User: An aspartate sits on a loop beside a greasy helical patch in my target, an IrrE N-terminal-like domain-containing protein from Clostridiaceae. The binder is a nanobody, numbered sequentially along its chain.

Target: MRQNEIIELARGIRKKFNTINTFEICEKLDIPISFTKLKPNIYPAYTIQVGEKPVINLNVHFTVESQLVLCAHELGHVLMHSDKIINQFNDNHNGNYEYEANLFAVALLFNQDSICIDMREMDNYMLKNLLDYNIHLKM

Starting nanobody: QVQLQESGGGLVEAGGSLRLSCLGSGLESDLFKIGWFRQAPGKEREFVASIISDFPFTNYADSVKGRFTISRDNAKNTVYLQMSSLKPEDTAVYYCAGTRRAKWDVWGQGTQVTVSS

Modelled complex:
């Protein structure tokens, strides 16, 4: 049910800004991006609240293309989940939020024609694997 | 420049309904997201509901999900909060808020909702 809302949001963002470059989208939405050099297997990306603003953090050990994919996932959290995080930390169901962020990222970055399975029918494992296929460390 | 004005608050019996309105003045495309917050006496302000202005994407606090509906009428520059099955716990000052960017930086003055038992 909520899958259609997520897909429509991602497609609407893509159309509104005429791009899939998630750094450009974050710039237009004034969502700050920061960078870290932490070990890549611990924190590829994350989102934290700094004051009243969410900040997306990306690990520079990944290629720029990988950082764009990771940023798409975090942008999903910012757009869909940050309101609840601010007001209702104890009521969050983290597993469902990860599914929603992964679906948002897939819908933002891929055309349905390029995916042989309807993205509404993909579970979180399938969505994550599709995204992870494009994530690589720098040489 | 952008201002938000709430209306529609009042006294209502438990189980009743009430519709709050949030009228925006200024440029219609300035706010990315519009939402409702509430604050009961002695408590922290809490999120109630939000809608992203250009898309039908809505979020609700768990305590109001299924009872409250946020909607938008672009022709009137107005966002509504339809409240149903009201409980005494819903008694609060309700604030309309908006984001031009990533934070809630535009706020209305608030409207009182009181639910009697």
């Amino acid at each position: 049910m909520r899958q259609n809302e997520i897909i429509e949001l991602a497609r609407g963002i893509r159309k509104k800004f005429n791009t899939i470059n998630t750094f450009e989208i974050c710039e237009k939405l004034d969502i700050p991006i920061s960078f870290t050099k932490l070990k890549p297997n611990i924190y590829p990306a994350y989102t934290i609240q700094v004051g009243e603003k969410p900040v997306i953090n990306l690990n520079v050990h990944f290629t720029v293309e990988s950082q764009l994919v990771l940023c798409a996932h975090e942008l999903g959290h910012v757009l869909m989940h940050s309101d609840k995080i601010i007001n209702q930390f104890n009521d969050n169901h983290n597993g469902n939020y990860e599914y929603e962020a992964n679906l948002f990222a897939v819908a933002l970055l891929f055309n349905q024609d390029s995916i042989c399975i309807d993205m509404r029918e993909m579970d979180n494992y399938m969505l994550k694997n599709l995204l992870d296929y494009n994530i690589h460390l720098k040489m | 420049q952008v201002q938000l004005q709430e209306s529609g608050g009042g006294l209502v019996e438990a189980g009743g309904s009430l519709r709050l309105s949030c009228l925006g003045s200024g440029l219609e495309s300035d706010l990315f997201k519009i939402g409702w917050f509430r604050q009961a006496p002695g408590k922290e302000r809490e999120f109630v509901a939000s809608i992203i202005s250009d898309f039908p994407f809505t979020n609700y606090a768990d305590s109001v999900k299924g009872r409250f509906t946020i909607s938008r009428d672009n022709a009137k520059n107005t966002v509504y909060l339809q409240m149903s099955s009201l409980k005494p716990e819903d008694t609060a000052v309700y604030y309309c808020a908006g984001t031009r960017r990533a934070k809630w930086d535009v706020w209305g003055q608030g409207t009182q909702v009181t639910v009697s038992s």

How do they meet?

Model: Every structure here is computed, and every binding verdict comes from those models rather than from measurement. That aspartate, target D83, pairs with binder K33 and S50. Binder F32, F55 and F57 cover the helical patch around target L9, I13, L79 and M80, while CDR3 reaches target D30, I31 and E52 to P54. This design is our first template.

User: Tag the design with F55W, F57G and T58V as better, worse or tied.

Model: Worse, by prediction, with no reliable pose. In these CDR2 positions, F55 lies against target L9, G12 and I13, F57 covers R2, E5, I6, L9 and M80, and T58's backbone bonds to R2. Tryptophan may crowd the helix while glycine leaves a hole.

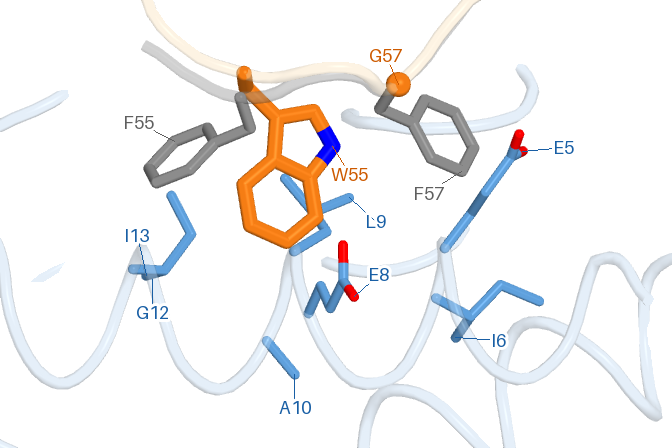
F55W and F57G overlaid on the template's pose near target I6, L9 and I13, with old side chains gray, new ones orange and target residues blue. These views use one predicted model apiece and draw its polar contacts as dashes; only those that persist from model to model count as bonds in the text.

User: Describe how T58Q with N59A binds compared with the template.

Model: It is predicted to bind more weakly, and its placement is uncertain. Binder N59 hydrogen-bonds to target R2 and the M80 backbone, which alanine's side chain cannot do. T58 bonds through its backbone, so glutamine's effect is less clear.

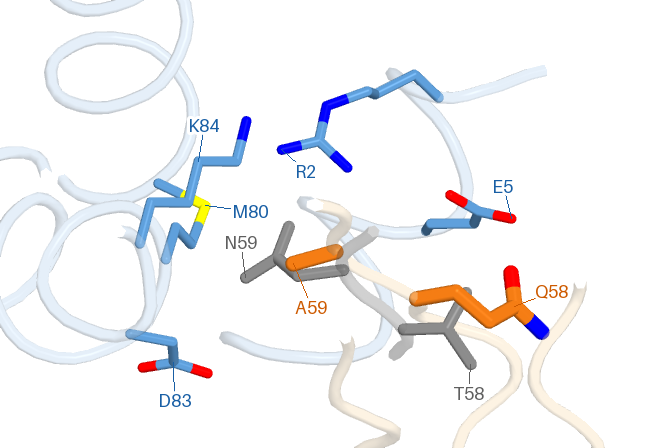
N59A and T58Q near target R2, M80 and K84.

User: Classify the effect of D54Y, F57A and T58N on binding.

Model: Decreased, in the prediction. No dependable pose emerges. Tyrosine gives up the charge behind binder D54's salt bridge to target K16, and alanine removes the ring at 57. Either could matter, as could T58N.

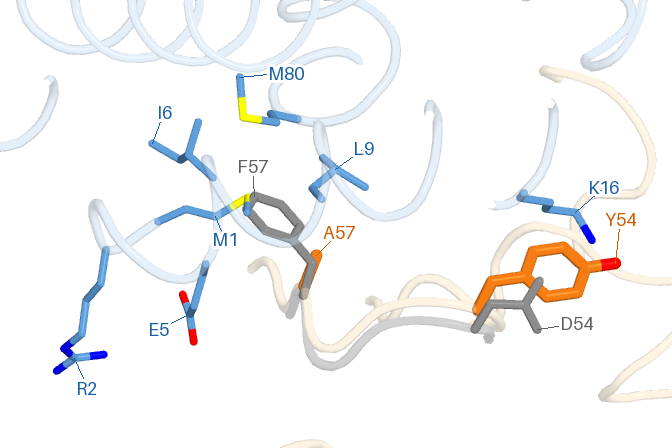
F57A and D54Y near target I6, L9, K16 and M80.

User: Is F57M with R101Y an upgrade?

Model: No, a predicted downgrade, without a settled pose. Methionine is greasy but lacks the flat ring that covers target L9 and M80. Binder R101, in CDR3, rests against target D30, and its edit cannot be judged separately here.

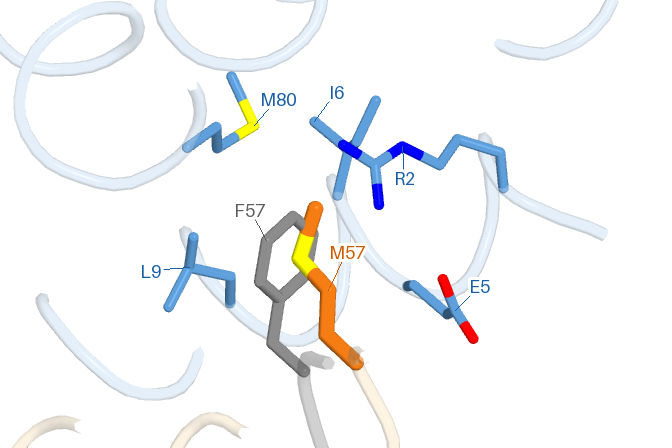
F57M near target I6, L9 and M80.

User: Could F57M with N59S cost the binder some grip?

Model: Yes, the modelled grip loosens and the pose becomes doubtful. Besides the lost ring, serine may be too short to bridge target R2 and M80 as asparagine does.

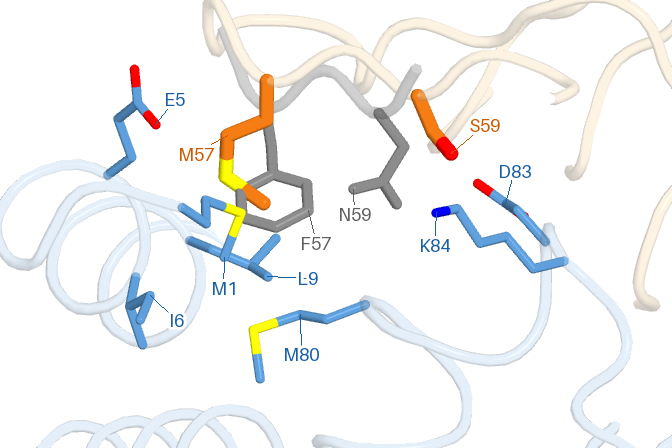
F57M and N59S near target L9, M80 and K84.

User: Is the design with F55I and A102T going to bind worse?

Model: No, it is predicted to bind far better, and it becomes the template. Binder I55 keeps the contacts with target L9, G12 and I13. T102, in CDR3, keeps target I31 but loses P54. Elsewhere, binder F32 gains target K16 while binder I52 eases off L9. A compact, branched side chain may suit the helix at G12, but the contacts don't explain so large a gain, and neither edit is isolated.

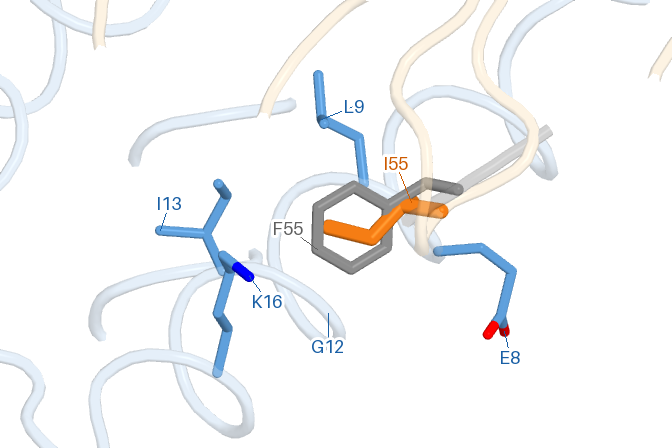
F55I near target L9, G12 and I13.

User: Better, worse or tied for I55K with T102D?

Model: Predicted far worse, with no trustworthy pose. Both edits put charge against hydrocarbon, lysine by target L9 and I13 and aspartate by I31. Shedding water there is probably costly.

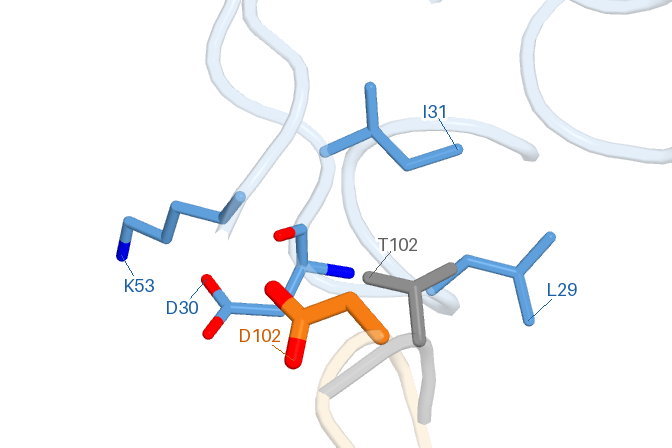
T102D overlaid on the template's pose near target L29, D30 and I31.

User: How does the design with F32R, K33H and T58S compare?

Model: Its expected binding is much weaker, and it finds no clear position. In CDR1, F32 nestles among target I13, K16, L29 and L79, an unlikely home for arginine. Mostly neutral histidine is a poor substitute in K33's salt bridge to D83. Serine could in principle keep T58's hydrogen bonds, which now include target E5.

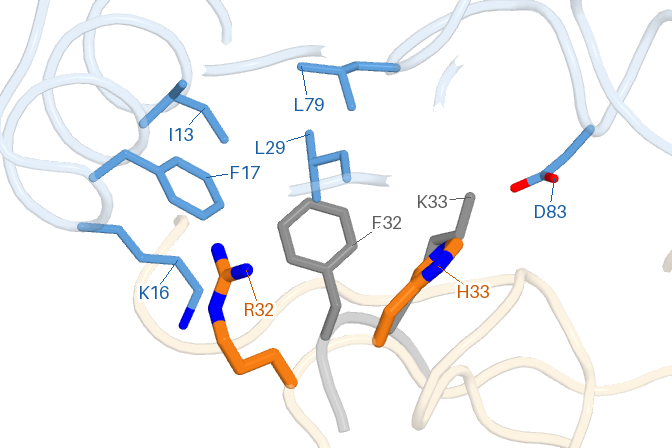
F32R and K33H overlaid on the template's pose near target I13, L29, L79 and D83.

User: Do S50H and F57H increase binding, decrease it or leave it unchanged?

Model: They sharply decrease predicted binding and leave the pose unresolved. Binder S50, in CDR2, only grazes target D83 in this template, and histidine may not fit there. At 57 it offers a smaller, more polar ring to L9 and M80.

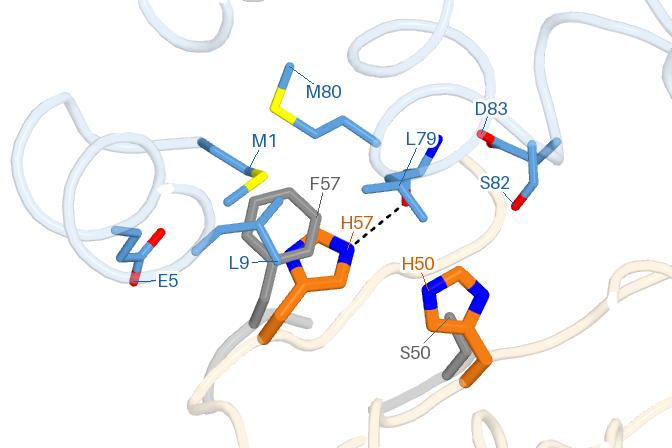
F57H and S50H near target L9, M80 and D83.

User: Would F32L, F57Y and N59S be an upgrade?

Model: No, a steep predicted downgrade, with no convincing pose. The edits look mild, but leucine shrinks the cover over target I13 and L79, tyrosine brings a hydroxyl toward L9 and M80, and serine shortens the link to R2. Their costs may add up.

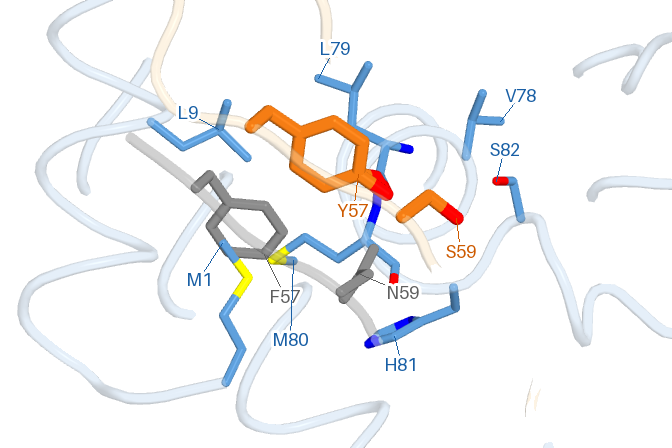
F57Y and N59S near target L9, L79 and M80.

User: Could I55V with F57W weaken the grip?

Model: Yes, the computed grip loosens, though the pose holds. Binder V55 keeps target L9 and G12 but falls short of I13. W57 keeps the old ring's contacts and adds target I6, yet binder N59 loses its hydrogen bond to R2. The wider ring's extra contact does not appear to repay those losses.

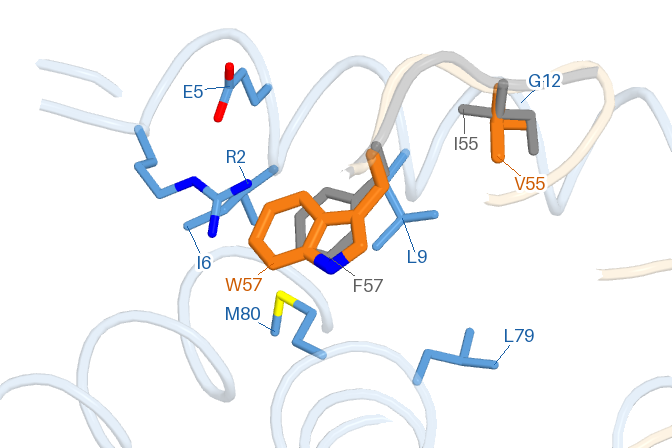
F57W and I55V near target R2, I6, L9 and G12.

User: Will F57W with T102W bind worse?

Model: Yes, far worse in the model, which cannot place it reliably. Since W57 can be accommodated alongside V55, suspicion falls on the bulk of W102 against target I31, though that edit is not tested alone.

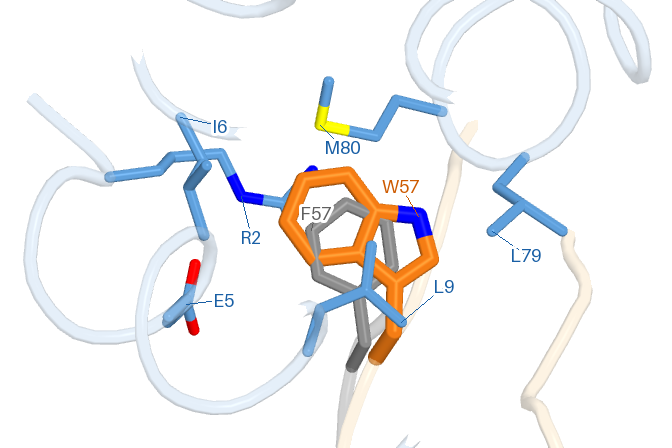
F57W near target I6, L9 and M80.

User: Which tag fits F57S, T58Q and N59E?

Model: Worse, by a wide predicted margin, and the pose is uncertain. Serine strips the cover from target L9 and M80, glutamine may disturb the bonds to E5, and glutamate cannot donate a hydrogen bond to the M80 backbone.

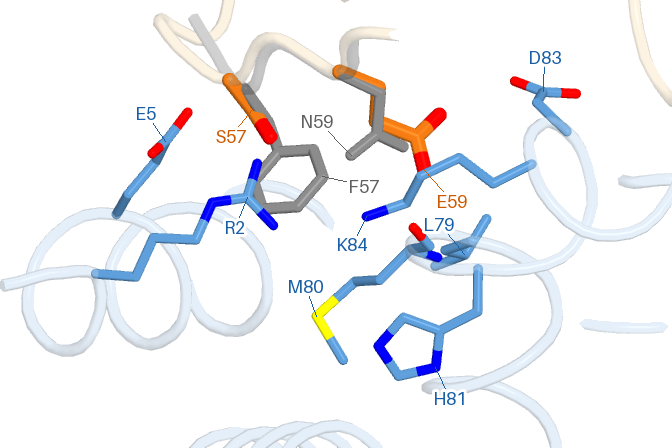
F57S and N59E overlaid on the template's pose near target R2, M80 and D83.

User: Describe the binding of P56G with K103T against the template.

Model: It is predicted to bind more tightly and becomes the template. Binder P56, in CDR2, only brushes target E5, and glycine makes no lasting contact. In CDR3, T103 lightly meets target E52 and K53, where lysine just skims E52. These faint contacts explain little. Glycine may relax the loop, or threonine may remove repulsion from K53.

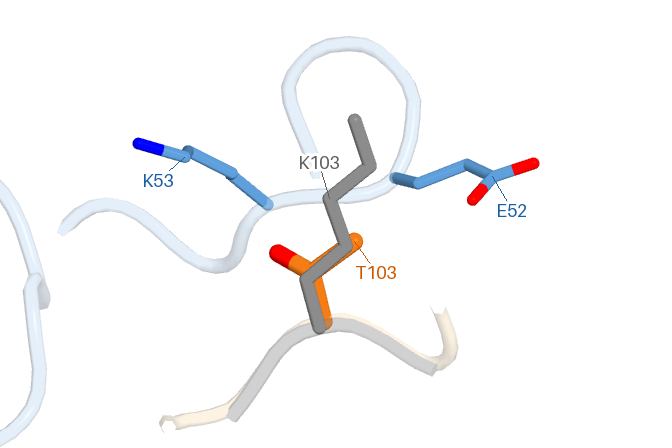
K103T near target E52 and K53.

User: Classify the effect of F57E with T103R.

Model: Greatly decreased, the model suggests, with no firm pose. Glutamate puts a negative charge beside target E5 and the greasy I6, L9 and M80. Arginine restores a positive charge near target K53.

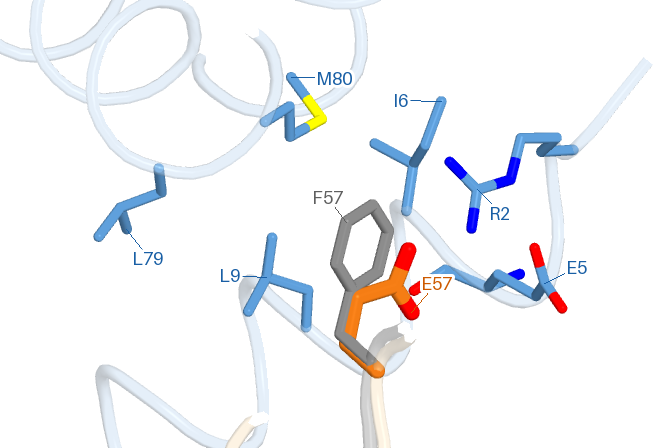
F57E overlaid on the template's pose near target E5, I6, L9 and M80.

User: Is I52P with F57W a step up?

Model: No, a large predicted step down, with the placement in doubt. Binder I52 has only glancing contact with target L9 and L79, so proline may act by distorting CDR2, just as that loop must accommodate a larger ring.

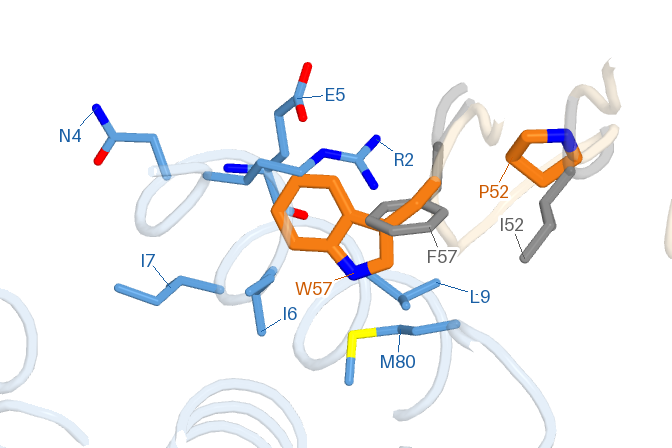
F57W and I52P overlaid on the template's pose near target I6, L9 and M80.

User: Could R101Y, T102I and W104Y cost some grip?

Model: No, the predicted grip tightens, and this becomes the template. Within CDR3, Y101 keeps arginine's contacts with target L29 and D30, and Y104 hydrogen-bonds to D83 and rests against it as tryptophan does. I102 extends from target I31 to L29, P54 and V78, while binder T103 settles against E52. Filling that greasy recess is a plausible cause, but the credit belongs to the edits together.

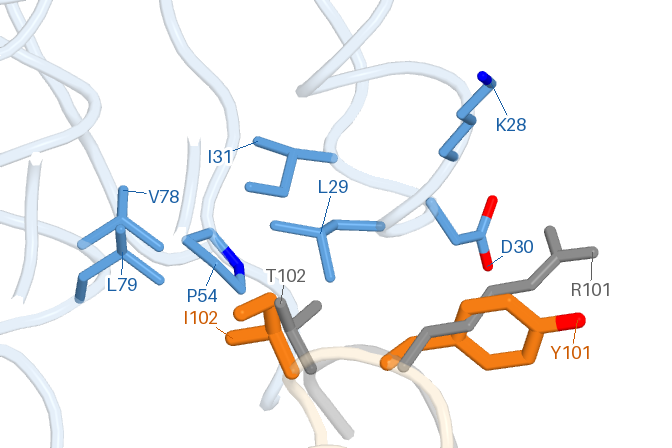
T102I and R101Y near target L29, D30, I31, P54 and V78.

User: Is the design with F32A, I52Q and I55V going to bind worse?

Model: Yes, far worse by prediction, with no credible pose. Alanine vacates the space binder F32 fills among target I13, K16, F17, L29 and L79. Glutamine adds polarity near L9 and L79, and valine may again miss I13.

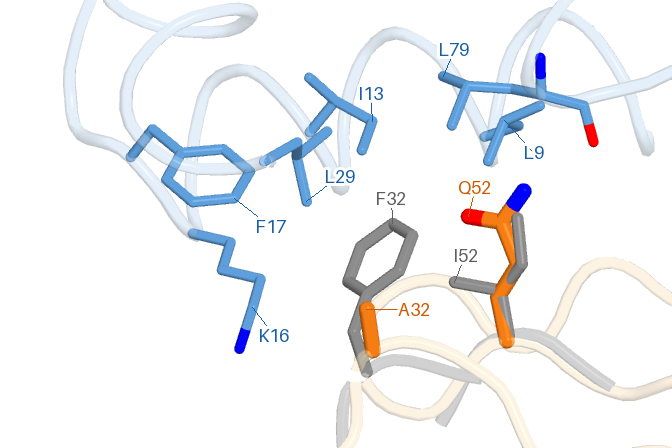
F32A and I52Q overlaid on the template's pose near target I13, F17, L29 and L79.

User: Which design comes out best overall?

Model: The one carrying F55I, P56G, R101Y, A102I, K103T and W104Y relative to the start. It is predicted to bind far better than the starting nanobody, with a confidently modelled interface.

Final nanobody: QVQLQESGGGLVEAGGSLRLSCLGSGLESDLFKIGWFRQAPGKEREFVASIISDIGFTNYADSVKGRFTISRDNAKNTVYLQMSSLKPEDTAVYYCAGTRYITYDVWGQGTQVTVSS

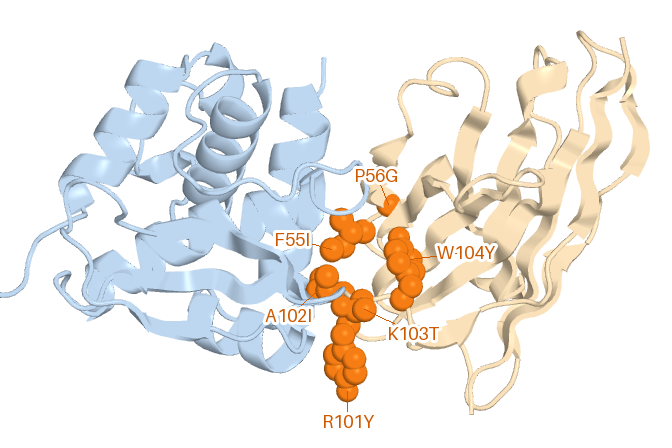
The whole final complex, with the target pale blue, the binder pale orange and side chains that differ from the start as orange spheres.

User: What does this target want from a binder?

Model: The predictions favor well-fitted hydrophobic side chains on its helices. That means phenylalanine at binder 32 against target I13, F17, L29 and L79, and at 57 against I6, L9 and M80. Isoleucine suits binder 55, over L9, G12 and I13, and 102, among L29, I31, P54 and V78.

Around that core, they favor polar partners. Binder K33, S50 and Y104 engage target D83, with F47 resting alongside. N59 bridges target R2 and the M80 backbone, and T58's backbone also holds R2. At the edge, Y101 lies against target L29 and D30, and T103 bonds to the E52 backbone.

They argue against charge at binder 32, 55, 57 or 102, tryptophan at 55 or 102, proline at 52, and replacing F32, F57 or N59. Every design that alters one of those last three is predicted to bind worse, but the edits always come in groups, so each position's share remains an inference.